# Fitting a helical minibinder to a Zeta toxin domain-containing protein

How does a small protein hold a surface that mixes oily side chains, charges and exposed backbone? On this Zeta toxin domain-containing protein, the site spans a leucine-bearing helix, neighbouring strands and several polar loops. A binder has to cover the hydrophobic parts without leaving buried polar groups short of partners.

Target sequence: MNPIEEYTRDEALEYAKANKKAIARRRTDKSIYPPEEDPVSVFMAGSPGAGKTEASTALLNLFSDTSILRIDPDELRNEFKAYKGGNAWLFQGAVSILVEKILDFALDNRQSFLLDGTLSNYEIAKKNIQRSLKRGRFVQILYVYQDPLLAWEFVKARETTEGRRILPEHFIEQYFAARDVVNRLKLEFGKAIYVDLLLKSNDNSSRLYKAGVDKIDYHIPERHSRASLAAKLGFTGSGPQA

Starting minibinder: MSEEEEEEEEEEERRYREEAKRHLLKGFEMLLKREKKKGNMIRYLAFGYAALTEEEIEEVKEEVRRRR

The two are predicted to dock like this:
Amino acid sequence: MNPIEEYTRDEALEYAKANKKAIARRRTDKSIYPPEEDPVSVFMAGSPGAGKTEASTALLNLFSDTSILRIDPDELRNEFKAYKGGNAWLFQGAVSILVEKILDFALDNRQSFLLDGTLSNYEIAKKNIQRSLKRGRFVQILYVYQDPLLAWEFVKARETTEGRRILPEHFIEQYFAARDVVNRLKLEFGKAIYVDLLLKSNDNSSRLYKAGVDKIDYHIPERHSRASLAAKLGFTGSGPQA
Amino acid sequence: MSEEEEEEEEEEERRYREEAKRHLLKGFEMLLKREKKKGNMIRYLAFGYAALTEEEIEEVKEEVRRRR
């Protein structure tokens, strides 16, 4: 990380710390997201490029007059003036601070939310699920599965149009981590949470829903290893270009 | 795969789509009644969203409107 990038990261962290309450209050406005008697916590999971944002926004649009707070970590990068798409990786820590504070407000306000993240960090996910269960909330993990070869194509297409880059090795790690984390969470929490799987076809023309799965691996149509997936994506340990 | 196996898969898909329509209908009916337990609504709506085309979803919405 060069000195300019280090400064940008550190400035974003300080801005998030200083402004998290104001940002969270604005994003959890009770007139838009009224407190509920039985609020829900929904956590999206799946690899980058699987279509989590498409699925989550489409699902929430079916709730016509009911507002469920959609928390999108990617959109939260827009809170930072220095964010330019290509430097998205500098903002991961700052965005995490904002997500945590937004969740604090939503939980305290008894507001339903959907967190549109990757759910690839076990300890963070476990904490958020425990906080939800402690308050008696309904908890669902909605895993969106897409063939990783197709998902990678979508990731590359987004880099071209939006300037946001994901390194091939990070994609592969996140693909496997998302599966492993969700399997561990289901094993740990059992019947206290719902793990549901949305399977997308290879051409993205159809979808299949599997309710109440115990392990993601039992229901996906392929058995890539890290090595086989890396080879199929056309990378053999090469770093990013320039 | 035999012709009989292909026909069984087509019939299973048809049953699955019919079940998805019933789930979506139930989810929308719960919304109209302002059901407080949103967890069941989310799962019903997600099932319908996953299995149905936009056109089929709109057909279910129209059916719900006619009932109210």

All structures and outcomes here come from computation, and none has been measured in a lab. Each variant is built on and compared with the parent, the best design up to that point.

## L31->Q

Binder L31, in the first helix, rests against target F63. What happens with a polar glutamine there?

Predicted binding is improved, and this variant becomes the parent. Q31 still touches target F63, adds contact with S64, and forms hydrogen bonds to S64 and the backbone of L62 and S64. Glutamine probably suits this boundary between helix and loop because its stem can lie against the ring while its amide reaches polar groups.

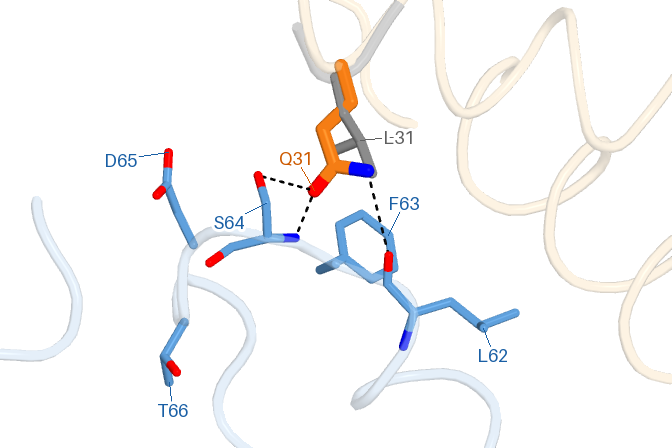
The L31->Q site with target L62, F63 and S64, showing the old side chain in gray, the new one in orange and target residues in blue. Here and below, any dashes link polar atoms that lie close in one sampled model; only those that persist from model to model count as bonds in the text.

## I57->T

In the binder's third helix, I57 only grazes target L62. How does the smaller threonine compare?

Predicted affinity is essentially unchanged, so the parent stays. T57 grazes the same leucine, suggesting that this marginal contact does not need isoleucine.

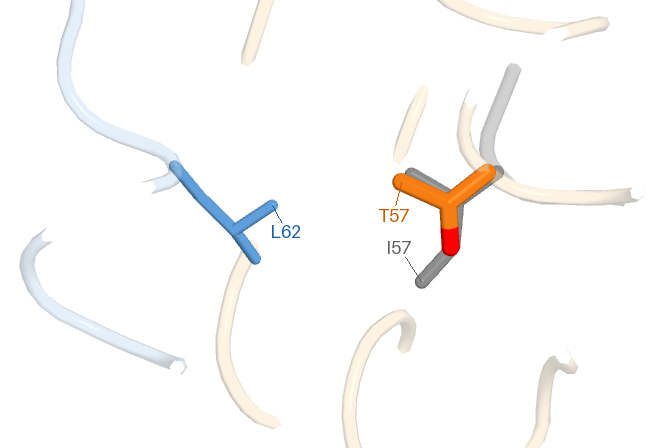
I57->T near target L62.

## A46->H

Binder A46, in the second helix, sits against target L59 and Y209. What does a histidine ring do in its place?

The modelled interaction gets much weaker. H46 touches the same residues, but the binder shifts, and its Y49 and A50 lose contact with target L198. The likely cause is crowding: alanine allows a close approach that the bulky ring prevents.

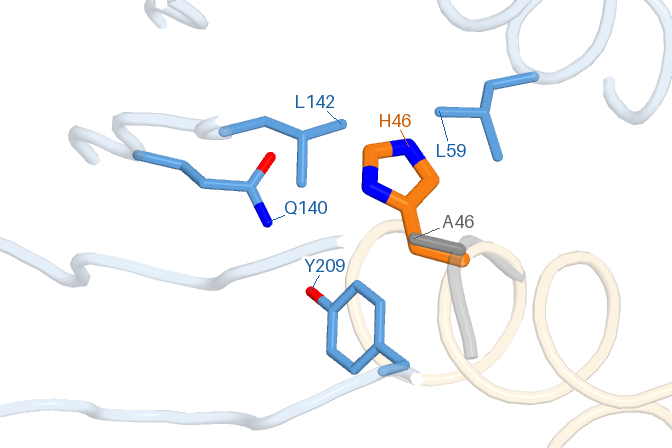
A46->H with target L59, Q140, L142 and Y209.

## Y16->W

Y16, in the binder's first helix, lies against target L208 and hydrogen-bonds to the backbone of Y209. How does tryptophan fare?

Predicted binding is reduced. W16 only brushes target Y209, losing both the leucine contact and the hydrogen bond. Tyrosine's shape and terminal hydroxyl seem better matched to this strand.

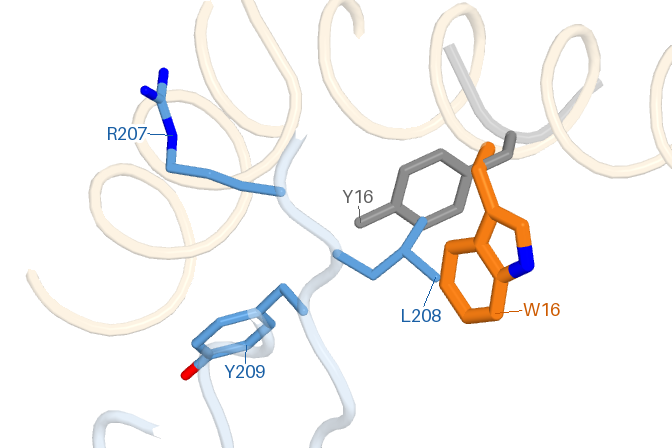
Y16->W beside target R207, L208 and Y209.

## L45->I

Binder L45, in the second helix, covers target L62 and F63. Does it matter where the side chain branches?

There is no clear change in predicted affinity, and the substitution is not kept. I45 covers the same residues, so either hydrophobic shape appears to serve. Elsewhere, binder K38 gains a backbone hydrogen bond with target D38, while binder Q31 loses a hydrogen bond to target S64.

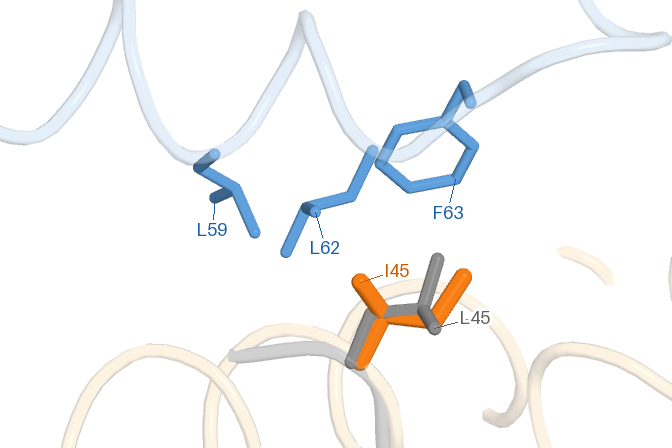
L45->I with target L59, L62 and F63.

## L52->D

Binder L52, in the loop after the second helix, makes a backbone hydrogen bond with target R207. What follows from placing aspartate here?

Predicted binding is sharply reduced, and the modelled binder has no reliable placement on the target. That leaves no trustworthy contacts to explain the result. Trading leucine for a short, charged side chain might disturb the loop, but this is a guess.

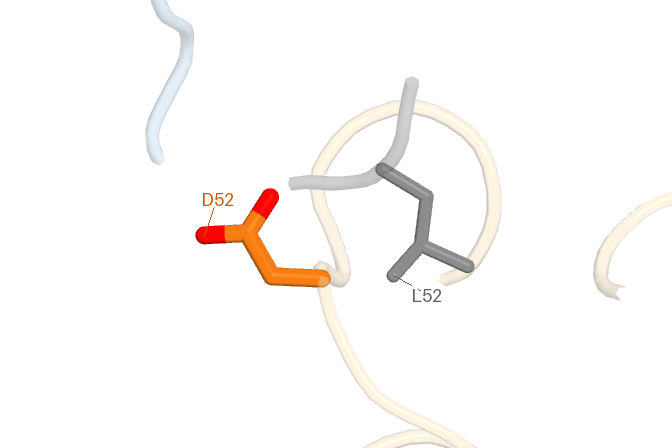
The L52->D site, with no target residue near enough to draw.

## A50->N

Late in the second helix, binder A50 touches target L198 and Y209 and makes a backbone hydrogen bond with R207. How does asparagine compare?

The modelled interaction is about as strong as before, so alanine stays. N50 preserves these contacts, while binder Y49 trades target A55 and L198 for L62. There seems to be room for a modest, neutral side chain.

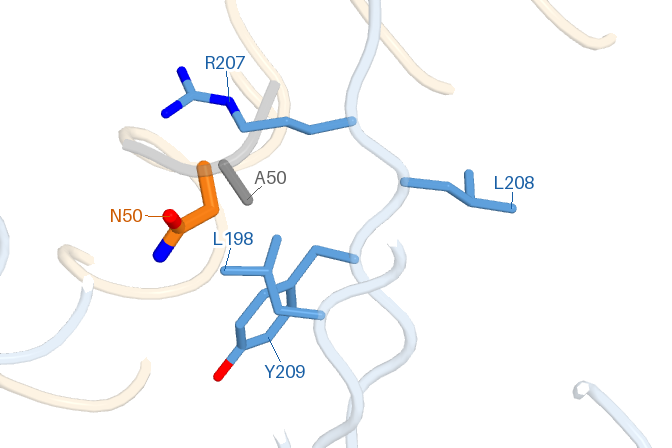
A50->N with target L198, R207 and Y209.

## Q31->T

The parent's Q31 touches target F63 and S64 and hydrogen-bonds to L62 and S64. What changes with threonine, another polar residue?

Predicted affinity decreases. T31 still touches target F63 and S64, but the hydrogen bonds are gone. Polarity alone appears insufficient, probably because threonine lacks glutamine's reach.

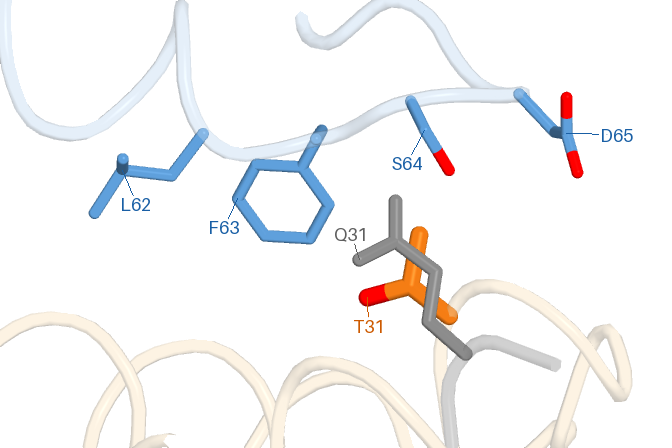
Q31->T beside target L62, F63 and S64.

## A50->E

Binder A50 lies against target L198 and Y209, its backbone bonded to R207. What does glutamate do so near that arginine?

Predicted binding falls steeply. E50 forms a salt bridge with target R207 and still touches L198, but loses the Y209 contact and the backbone hydrogen bond. Binder Q31 also loses part of its hold on target S64. Since asparagine is tolerated, the likely trouble is extra length or charge against a hydrophobic patch, which the salt bridge does not repay.

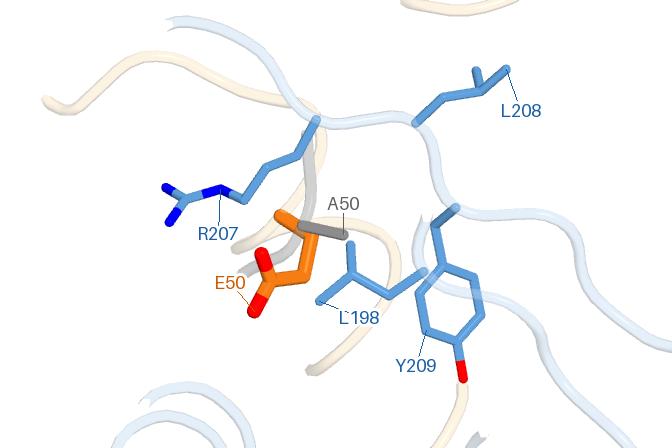
A50->E with target L198, R207 and Y209.

## I57->E

Binder I57 has only its glancing contact with target L62. Does a negative charge make a difference here?

The modelled interaction gets weaker. E57 still skims target L62, and although binder Q31 loses its packing against target S64, that also happens with the neutral threonine substitution. The contacts therefore do not explain the result; the charge itself may be unwelcome.

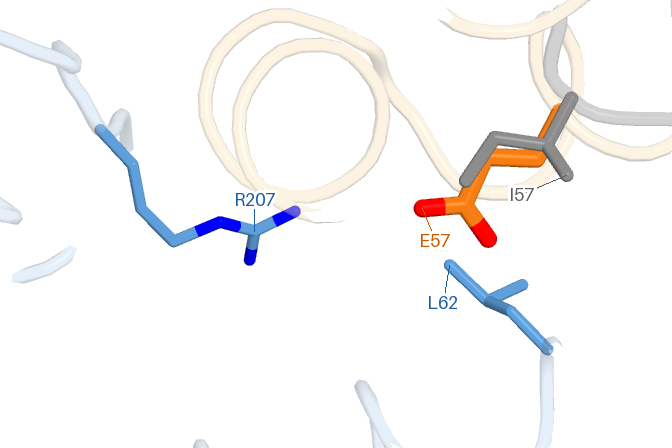
I57->E near target L62 and R207.

## Q31->F

Binder Q31 combines contact with target F63 and hydrogen bonds to L62 and S64. How does an aromatic ring compare?

Predicted affinity decreases by a wide margin. F31 touches target F63 and D65 but cannot make glutamine's hydrogen bonds. Together with leucine and threonine, this suggests that the position favors a long polar side chain, and that a large ring fits poorly beside the polar loop.

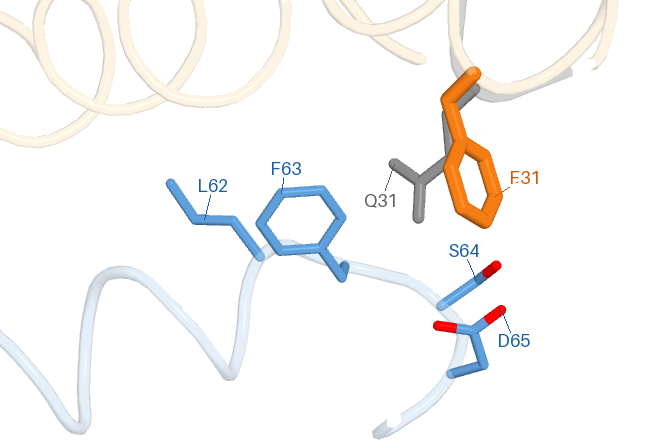
Q31->F with target L62, F63, S64 and D65.

## R43->K

From the second helix, binder R43 lies against target F138 and Y194 and forms a salt bridge with D196. Are arginine and lysine interchangeable here?

Predicted binding is reduced. K43 retains the aromatic contacts but not the salt bridge, and binder Y49 loses touch with target L198. Arginine's longer reach and broad guanidinium group probably let it engage the rings and the acid together.

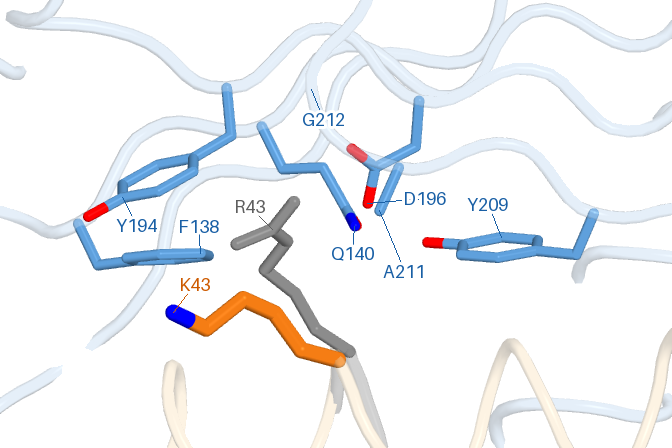
R43->K with target F138, Y194 and D196.

## F28->S

Binder F28, in the first helix, leans on target L62. What is the effect of swapping its ring for serine?

The modelled interaction weakens. S28 makes no lasting contact with the target, so the loss likely reflects reduced hydrophobic cover for that leucine.

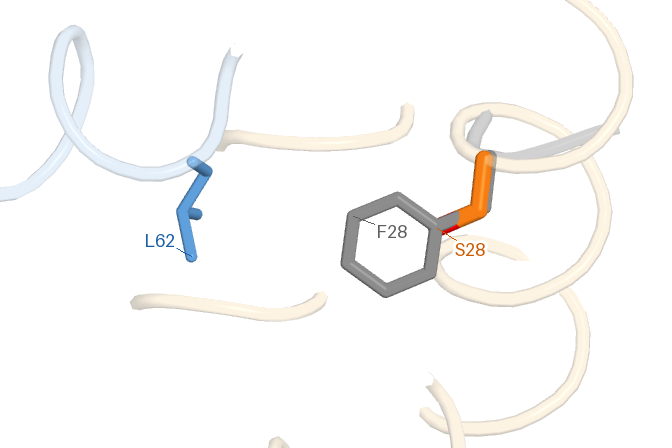
F28->S beside target L62.

## M41->I

Binder M41, early in the second helix, touches target F63. How does the shorter, branched isoleucine fare?

Predicted affinity increases, and this variant is the new parent. I41 touches the same ring, while binder Y49 gains contact with target K200 and binder Q31 loses its packing against target S64. These changes offer no clear explanation, though a less flexible side chain may settle against the ring more readily.

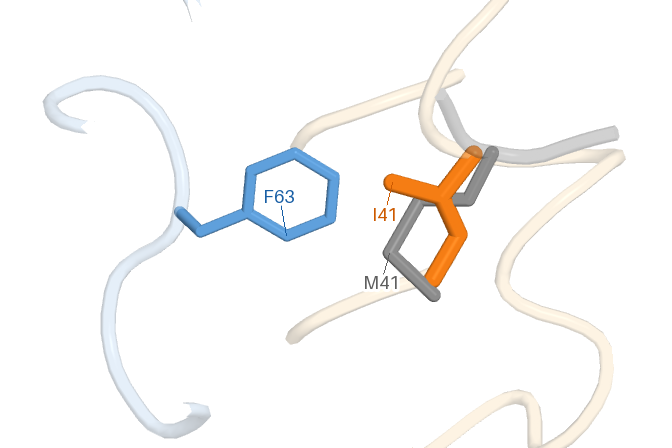
M41->I beside target F63.

## I42->F

In this parent, I42 of the second helix nestles against target L59, F63 and F138. What does a larger hydrophobic residue do there?

Predicted binding is reduced. F42 keeps target L59 and F63 and reaches V42, L114 and Q140, but loses F138. Binder K37 also parts from target D38, and binder Y49 from target K200. The ring may be too large to fit without disturbing the surrounding interface.

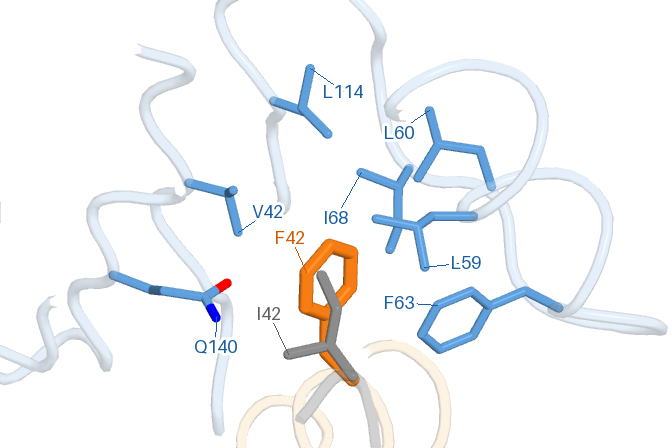
I42->F among target V42, L59, F63, L114 and Q140.

## E54->P

E54, in the binder's third helix, has no persistent contact with the target. Does a rigid proline change anything?

Predicted binding is effectively unchanged, and the parent stays. P54 also makes no lasting target contact, and may be tolerated because it lies near the start of the helix. Binder Y49 loses its contact with target K200 at no evident cost.

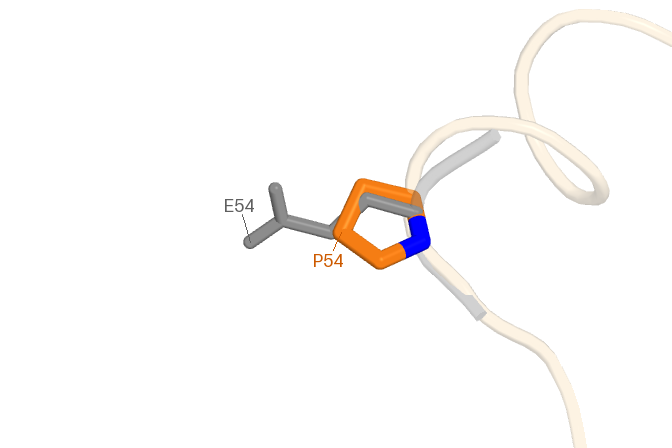
The E54->P site, with no target residue close enough to show.

## The resulting design

The best design carries L31->Q / M41->I. Its predicted binding is greatly improved over the start, and its interface is modelled with confidence.

Final sequence: MSEEEEEEEEEEERRYREEAKRHLLKGFEMQLKREKKKGNIIRYLAFGYAALTEEEIEEVKEEVRRRR

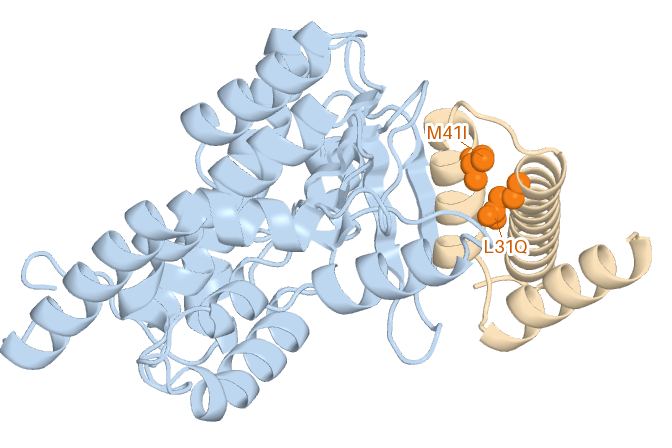
The final complex, with the target in pale blue, the binder in pale orange and the side chains that differ from the start as orange spheres.

## What this target wants

The predictions favor a binder whose second helix lays compact hydrophobic side chains across target L59, L62 and F63: isoleucine at binder positions 41 and 42, and leucine or isoleucine at 45, with F28 adding cover from the first helix. Binder A46 and A50 allow a close approach to target Y209, and position 50 also accepts asparagine. Binder F47 and Y49 supply further aromatic contacts, though neither is varied here.

Around this core, the favored polar groups have particular shapes and reaches: binder Q31 for target L62 and S64, binder R43 for target D196, and binder Y16 for the backbone of target Y209.

In the binder, the predictions argue against rings at 31, 42 and 46, acids at 50, 52 and 57, serine at 28, and the seemingly mild swaps Y16->W, Q31->T and R43->K. Touching more target residues or adding a salt bridge does not by itself increase predicted affinity.